# Nanobody design review: a Bacilli relaxase/mobilization nuclease domain-containing protein

Target sequence: TERGKKPEKRTMSEIKLKEKNEPVWKDEIRFAIDQTMKNKKTRTYNQFCDSLKTFGIHCLNRGKNFTYELINKKKKVRSNKLGKDYEKETILHELDRRDRAYN

Starting nanobody, numbered sequentially: DVQLVESGGGLVQAGGSLRVSCAASGRTSSINTMGWFRQAPGKEREFVAAIALEFGRTYYADSVKGRFTISRDSAKNTVYLQMNSLKPEDTAVYYCAAREIVLLSGVSDQEDYSYWGQGTQVTVSS

The structures and binding effects described here are model predictions, not experimental findings.

## CDR3 and its surroundings

Under Val102Ile, Ser105Val and Glu111Ser, the nanobody's predicted affinity rose. The longer Ile102 kept its contacts with target His93 and Glu94 and also reached Arg97. Val105 traded serine's hydrogen bonds to target Asp85 for packing against Asp34, Met37 and Lys38, while Ser111 grazed target Lys40. The pose shifted, adding contacts from binder Glu54, Arg57 and Glu100, and no single mutation could be credited. This design became the reference, the running best on which the next was built.

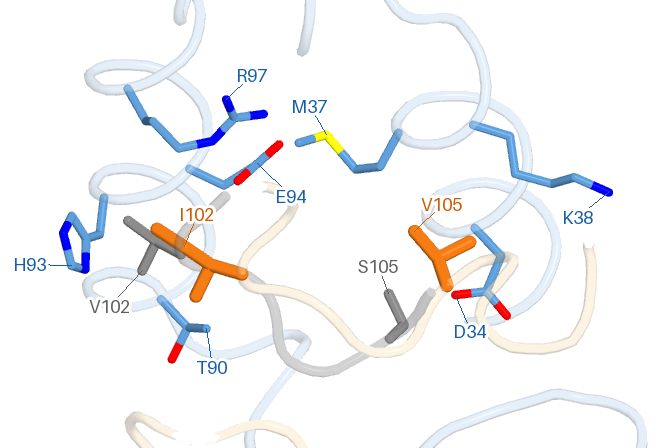
Val102Ile and Ser105Val near target Asp34, Met37, His93 and Glu94, with old side chains gray, new ones orange and target residues blue. In every panel, a dashed line is a polar contact in that particular model; the discussion ignores those that don't recur across predictions.

The Tyr59His, Ile101Gly and Gly106Phe variant showed much weaker predicted binding and could not be placed reliably. Of the original residues only Ile101 had met the target, lightly, at Lys40, Glu94 and Arg97, so the contacts left the drop unexplained.

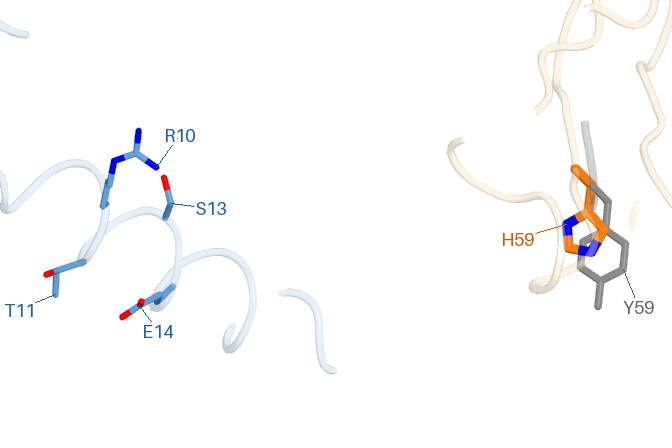
Tyr59His near target Arg10, Thr11, Ser13 and Glu14.

Given Phe55Ser, Arg57Ile, Ile101Gly and Gly106Phe, the nanobody was expected to bind better. In CDR2, positions 55 and 57 left target Lys84, and Ile57 brushed Pro7 and Glu8. Phe106 laid its ring against target Met37 and Lys38, whose long side chains offer nonpolar surface. In the shifted pose, binder Thr58 paired backbones with target Glu8 and Arg10, and binder Phe47 met Met12, though some earlier helix contacts disappeared.

This became the reference. It shared both CDR3 mutations with the previous design, suggesting that CDR2 separated their outcomes.

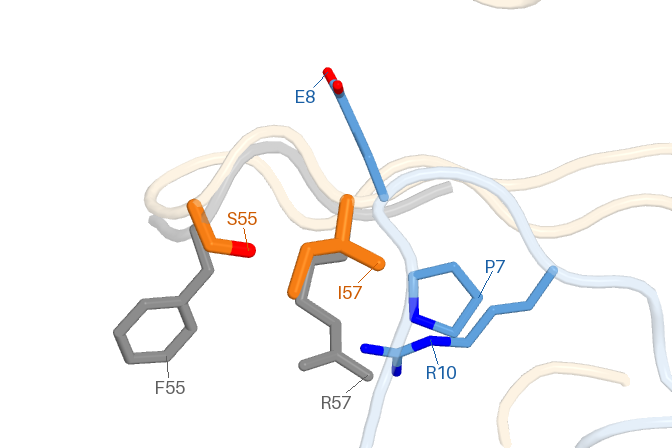
Arg57Ile and Phe55Ser near target Pro7, Glu8 and Arg10, with the old binder laid onto the new pose.

## Both loops and the target helices

For Tyr59Met, Gly101Leu and Asp109Tyr, the computed consequence was a large loss, with no dependable pose. Tyr59 had rested against target Arg10 and Ile15, Gly101 had skimmed Glu94 and Arg97, and Asp109 had formed a salt bridge with Lys38. The lost ring, added bulk or missing charge could each have mattered.

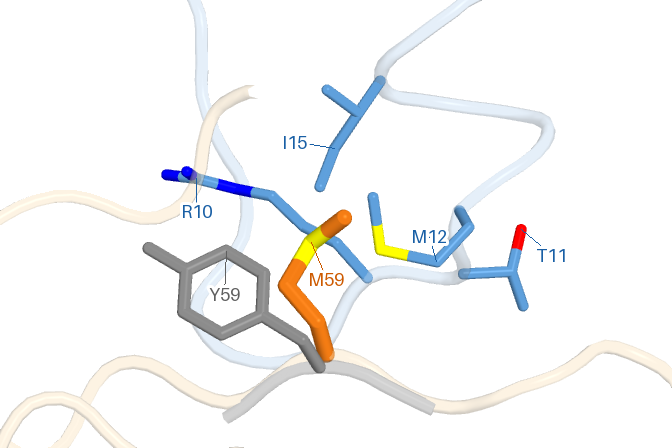
Tyr59Met laid onto the reference pose, near target Arg10, Met12 and Ile15.

With Ile57Tyr, Leu103Gln and Asp109Tyr, modelled affinity worsened sharply and the binder's position became uncertain. The Asp109 charge was again removed, and a polar amide replaced the leucine nestled among target Met37, Asp85 and Glu94. Either seemed a likelier cause than the change to lightly engaged Ile57.

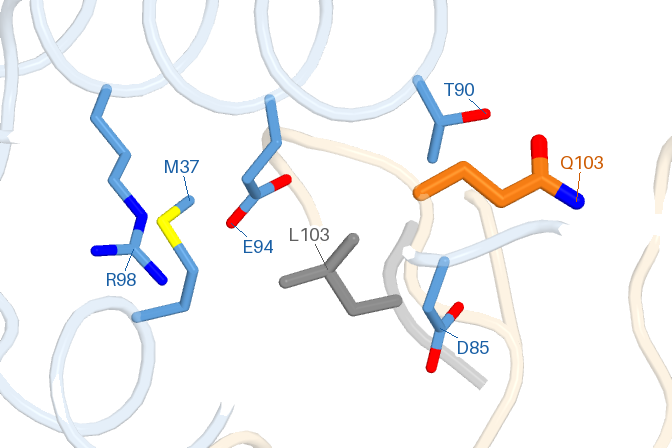
Leu103Gln laid onto the reference pose, near target Met37, Asp85 and Glu94.

Under Ile57Tyr, Gly101Gln, Ile102Tyr and Leu103Asn, predicted affinity fell steeply, leaving no credible complex. Ile102 had lain against target Thr90, His93 and Glu94. Enlarging it and position 101 while making position 103 polar may have spoiled the fit of CDR3.

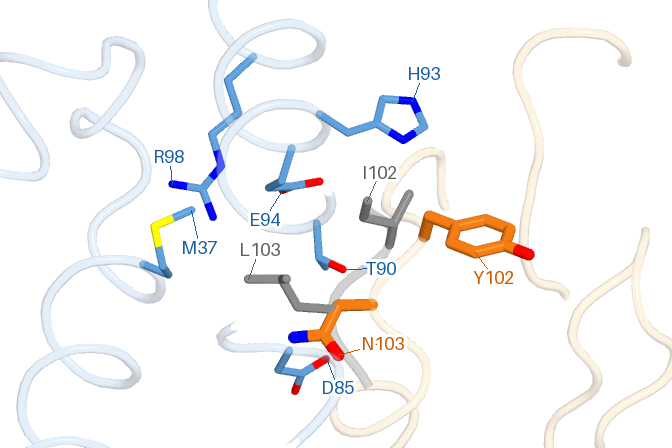
Ile102Tyr and Leu103Asn laid onto the reference pose, near target Met37, Thr90, His93 and Glu94.

The Tyr59Phe, Glu100Ala, Phe106Met and Asp109Gln variant showed greatly reduced computed binding and no settled placement. It removed the charges pairing Glu100 with target Arg97 and Asp109 with Lys38, along with the Tyr59 hydroxyl and the ring against target Met37. Their separate costs were unknown.

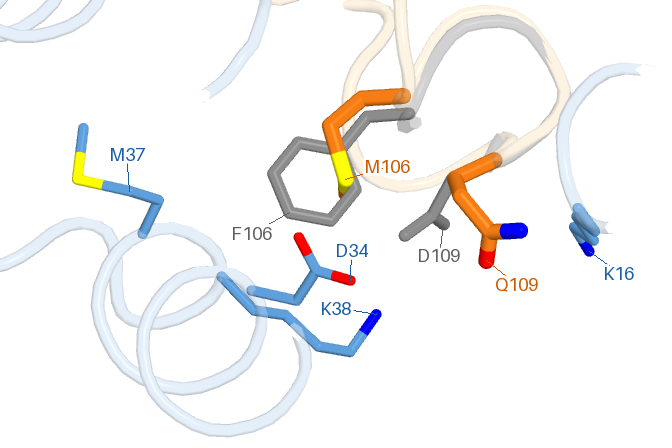
Phe106Met and Asp109Gln laid onto the reference pose, near target Asp34, Met37 and Lys38.

## CDR2 and the target's N-terminal loop

Given Thr58Tyr alone, the nanobody was predicted to bind better. Threonine's backbone hydrogen bonds to target Glu8 and Arg10 gave way to tyrosine packing against Glu8. As the pose moved, binder Tyr60 lost its backbone bonds and Phe47 left target Met12. In exchange, binder Ile57, Lys65 and Leu104 gained target Arg10, Lys9 and Ile15, respectively. The new side-chain contacts apparently outweighed the backbone pairing, and this design became the reference.

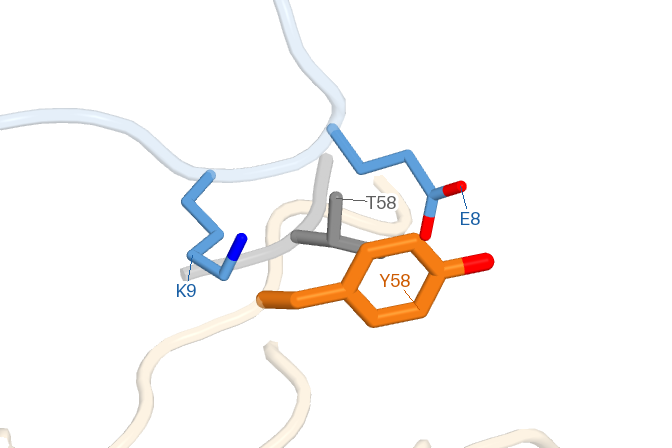
Thr58Tyr beside target Glu8 and Lys9.

## Side chains along CDR3

The predicted consequence of Leu104Ser was a large loss, with no trustworthy pose. Leu104 had contacted target Ile15 and hydrogen-bonded to Asp85 through its backbone. Serine could in principle keep that bond, so the missing hydrophobic side chain was the likelier cause.

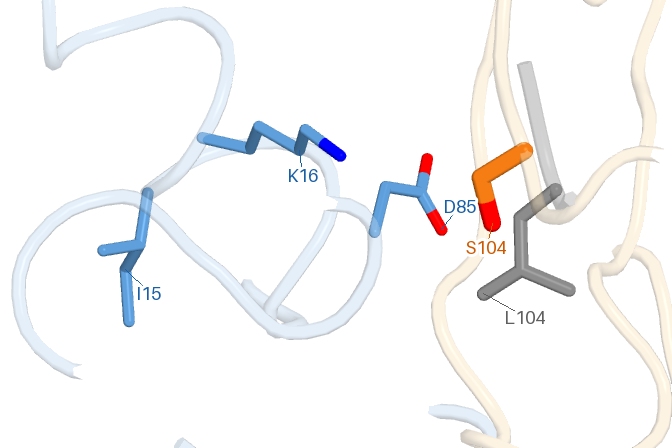
Leu104Ser near target Ile15, Lys16 and Asp85.

With Gly101Lys, computed affinity worsened severely and the binder found no consistent position. Glycine had only skimmed target Glu94 and Arg97. A long, positive side chain may have been crowded or repelled there, although isoleucine had been accommodated in earlier poses.

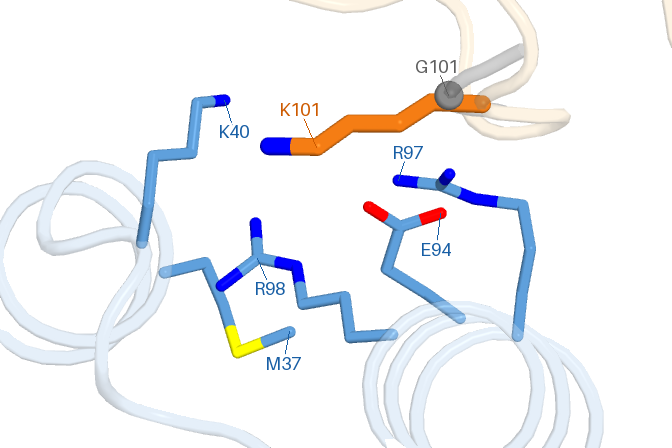
Gly101Lys laid onto the reference pose, near target Lys40, Glu94, Arg97 and Arg98.

Under Asp112Ile, predicted affinity dropped heavily and the complex became ill-defined. Aspartate had formed a salt bridge with target Lys40, which isoleucine cannot make, suggesting that this charge pair helped anchor CDR3.

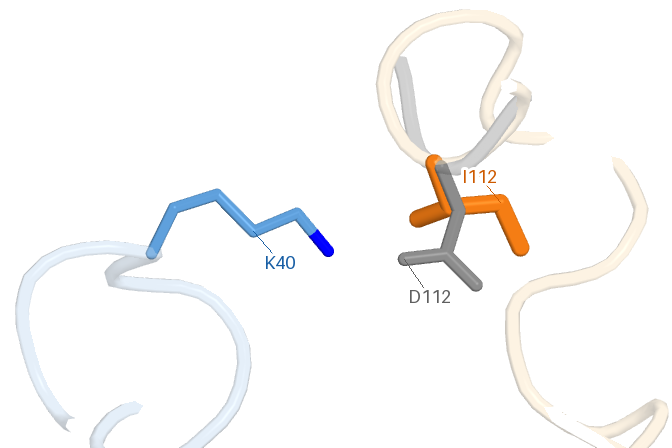
Asp112Ile laid onto the reference pose, beside target Lys40.

## Combinations across CDR2 and CDR3

The Tyr58Thr, Ile102Phe and Val105Ser variant showed reduced modelled binding. Thr58 recovered a backbone bond to target Glu8, Phe102 exchanged target Thr90 for Arg97, and Ser105 gave up packing against target Asp34 for another hydrogen bond to Asp85. Those bonds apparently did not compensate, though the pose also shifted and no mutation was isolated.

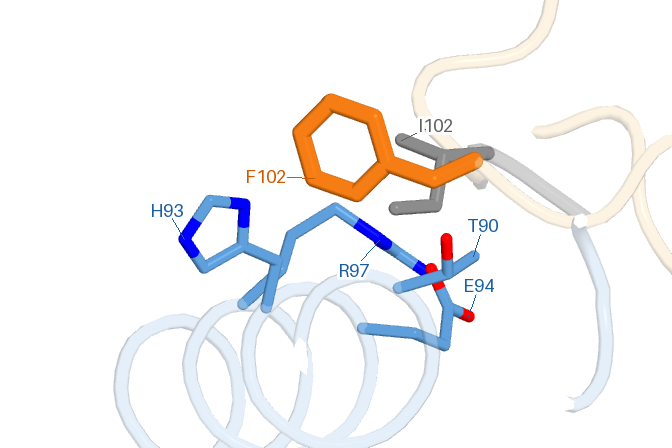
Ile102Phe near target Thr90, His93, Glu94 and Arg97.

Given Tyr58Arg, Leu104His and Asp112Arg, the nanobody was expected to bind far worse, and its placement was unreliable. The mutations replaced the ring against target Glu8, offered Ile15 a more polar partner and put a positive charge where Lys40 had met a negative one.

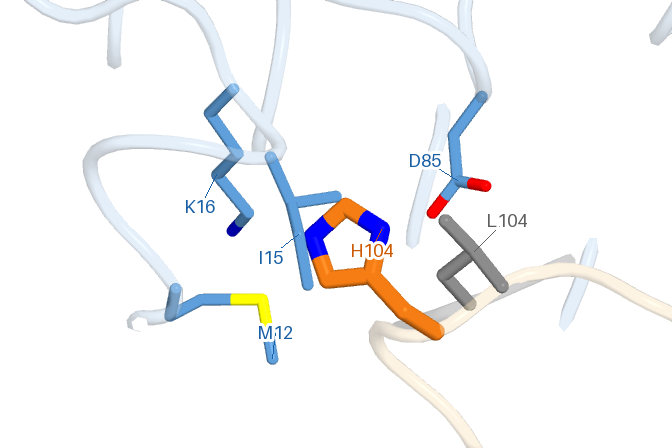
Leu104His laid onto the reference pose, near target Met12, Ile15 and Asp85.

For Tyr58Ile, Glu100Val, Leu103Phe and Leu104Ser, the computed result was a large loss without a convincing pose. Leu104Ser had done as much alone, so little could be learned about the other three mutations.

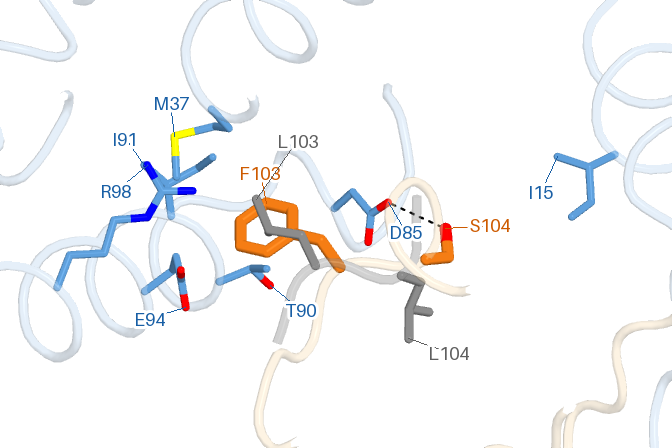
Leu103Phe and Leu104Ser near target Ile15, Met37, Asp85 and Glu94.

## Polar contacts around CDR3

With Glu100Gln, predicted affinity declined. Glutamine still lay against target Arg97, but both the salt bridge and the backbone hydrogen bond were gone. The pose shifted, separating binder Lys65 from target Lys9 and Leu104 from Ile15. Since the two side chains are similar in shape, the charge probably mattered.

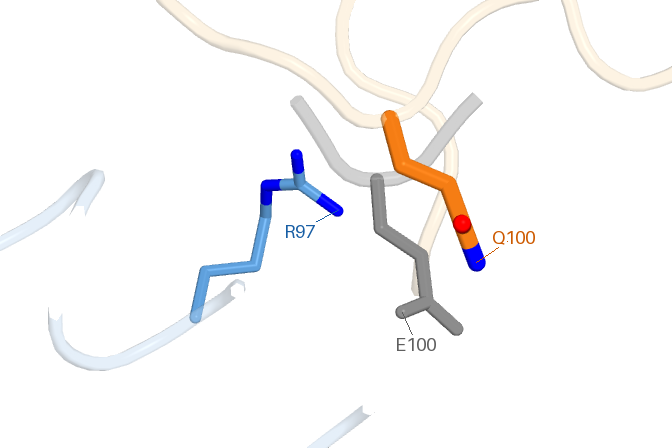
Glu100Gln beside target Arg97.

Under Ile57Trp, Tyr59Asn and Val105Asn, modelled affinity moved downward. Asn105 hydrogen-bonded to target Asp34, Asp85 and Tyr86, and Trp57 left target Arg10 for Lys5 and Lys6. However, Asn59 made no lasting contact, and the shifted pose left target Ile15 without either Tyr59 or Leu104. Extra hydrogen bonds again seemed a poor exchange for nonpolar contact.

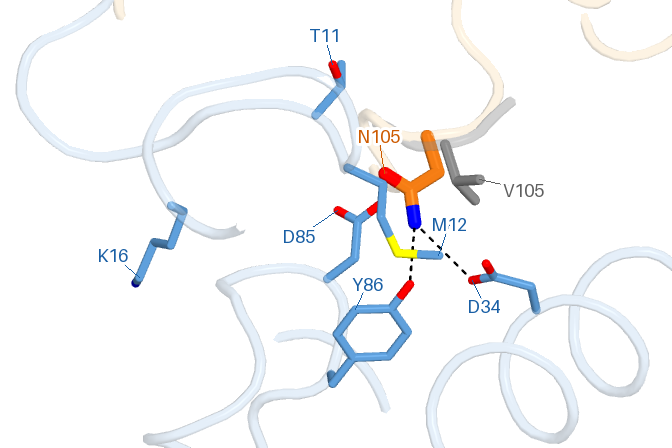
Val105Asn near target Asp34, Asp85 and Tyr86.

The Ser111Asn variant showed far weaker predicted binding. Where serine had grazed target Lys40, Asn111 made a backbone hydrogen bond to it, but the pose moved and binder Leu104 lost target Ile15. These contacts did not fully explain so large a drop.

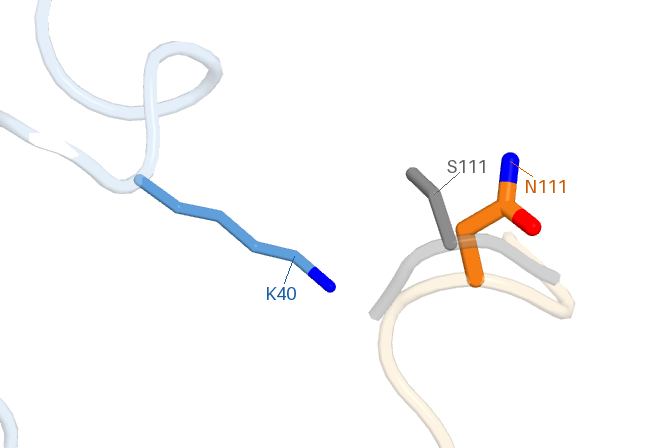
Ser111Asn beside target Lys40.

## What the target wants from a binder

The best design was the Thr58Tyr reference, which also carried Phe55Ser, Arg57Ile, Ile101Gly, Val102Ile, Ser105Val, Gly106Phe and Glu111Ser. It was predicted to bind far better than the start, with a confidently modelled interface.

Its sequence: DVQLVESGGGLVQAGGSLRVSCAASGRTSSINTMGWFRQAPGKEREFVAAIALESGIYYYADSVKGRFTISRDSAKNTVYLQMNSLKPEDTAVYYCAAREGILLVFVSDQSDYSYWGQGTQVTVSS

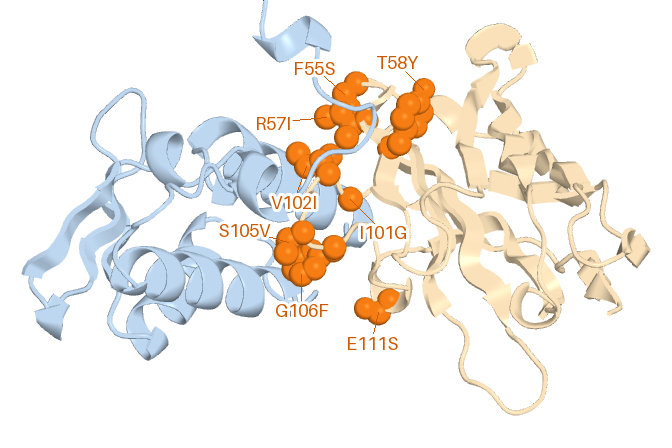
The whole final complex, with the target pale blue, the binder pale orange and side chains that differ from the start as orange spheres.

The predictions favored a hydrophobic CDR3 run from Ile102 to Phe106, covering target Ile15, Asp34, Met37, Lys38, Thr90, His93 and Glu94, with backbone bonds to Asp85 and Glu94. Acidic side chains flanked it: Glu100 for target Arg97 and Asp112 for Lys40. Against the target's N-terminal segment, they favored Tyr58 at Glu8, supported by binder Ile57, Tyr59 and Lys65.

Single mutations argued against serine at 104, removing either flanking charge, and replacing the small Gly101 with lysine or Ser111 with asparagine. Evidence for keeping binder positions 57, 59, 102, 103, 105, 106 and 109 came only from combinations and was less certain. Overall, the predictions disfavored adding hydrogen bonds at the expense of nonpolar packing, especially around target Ile15.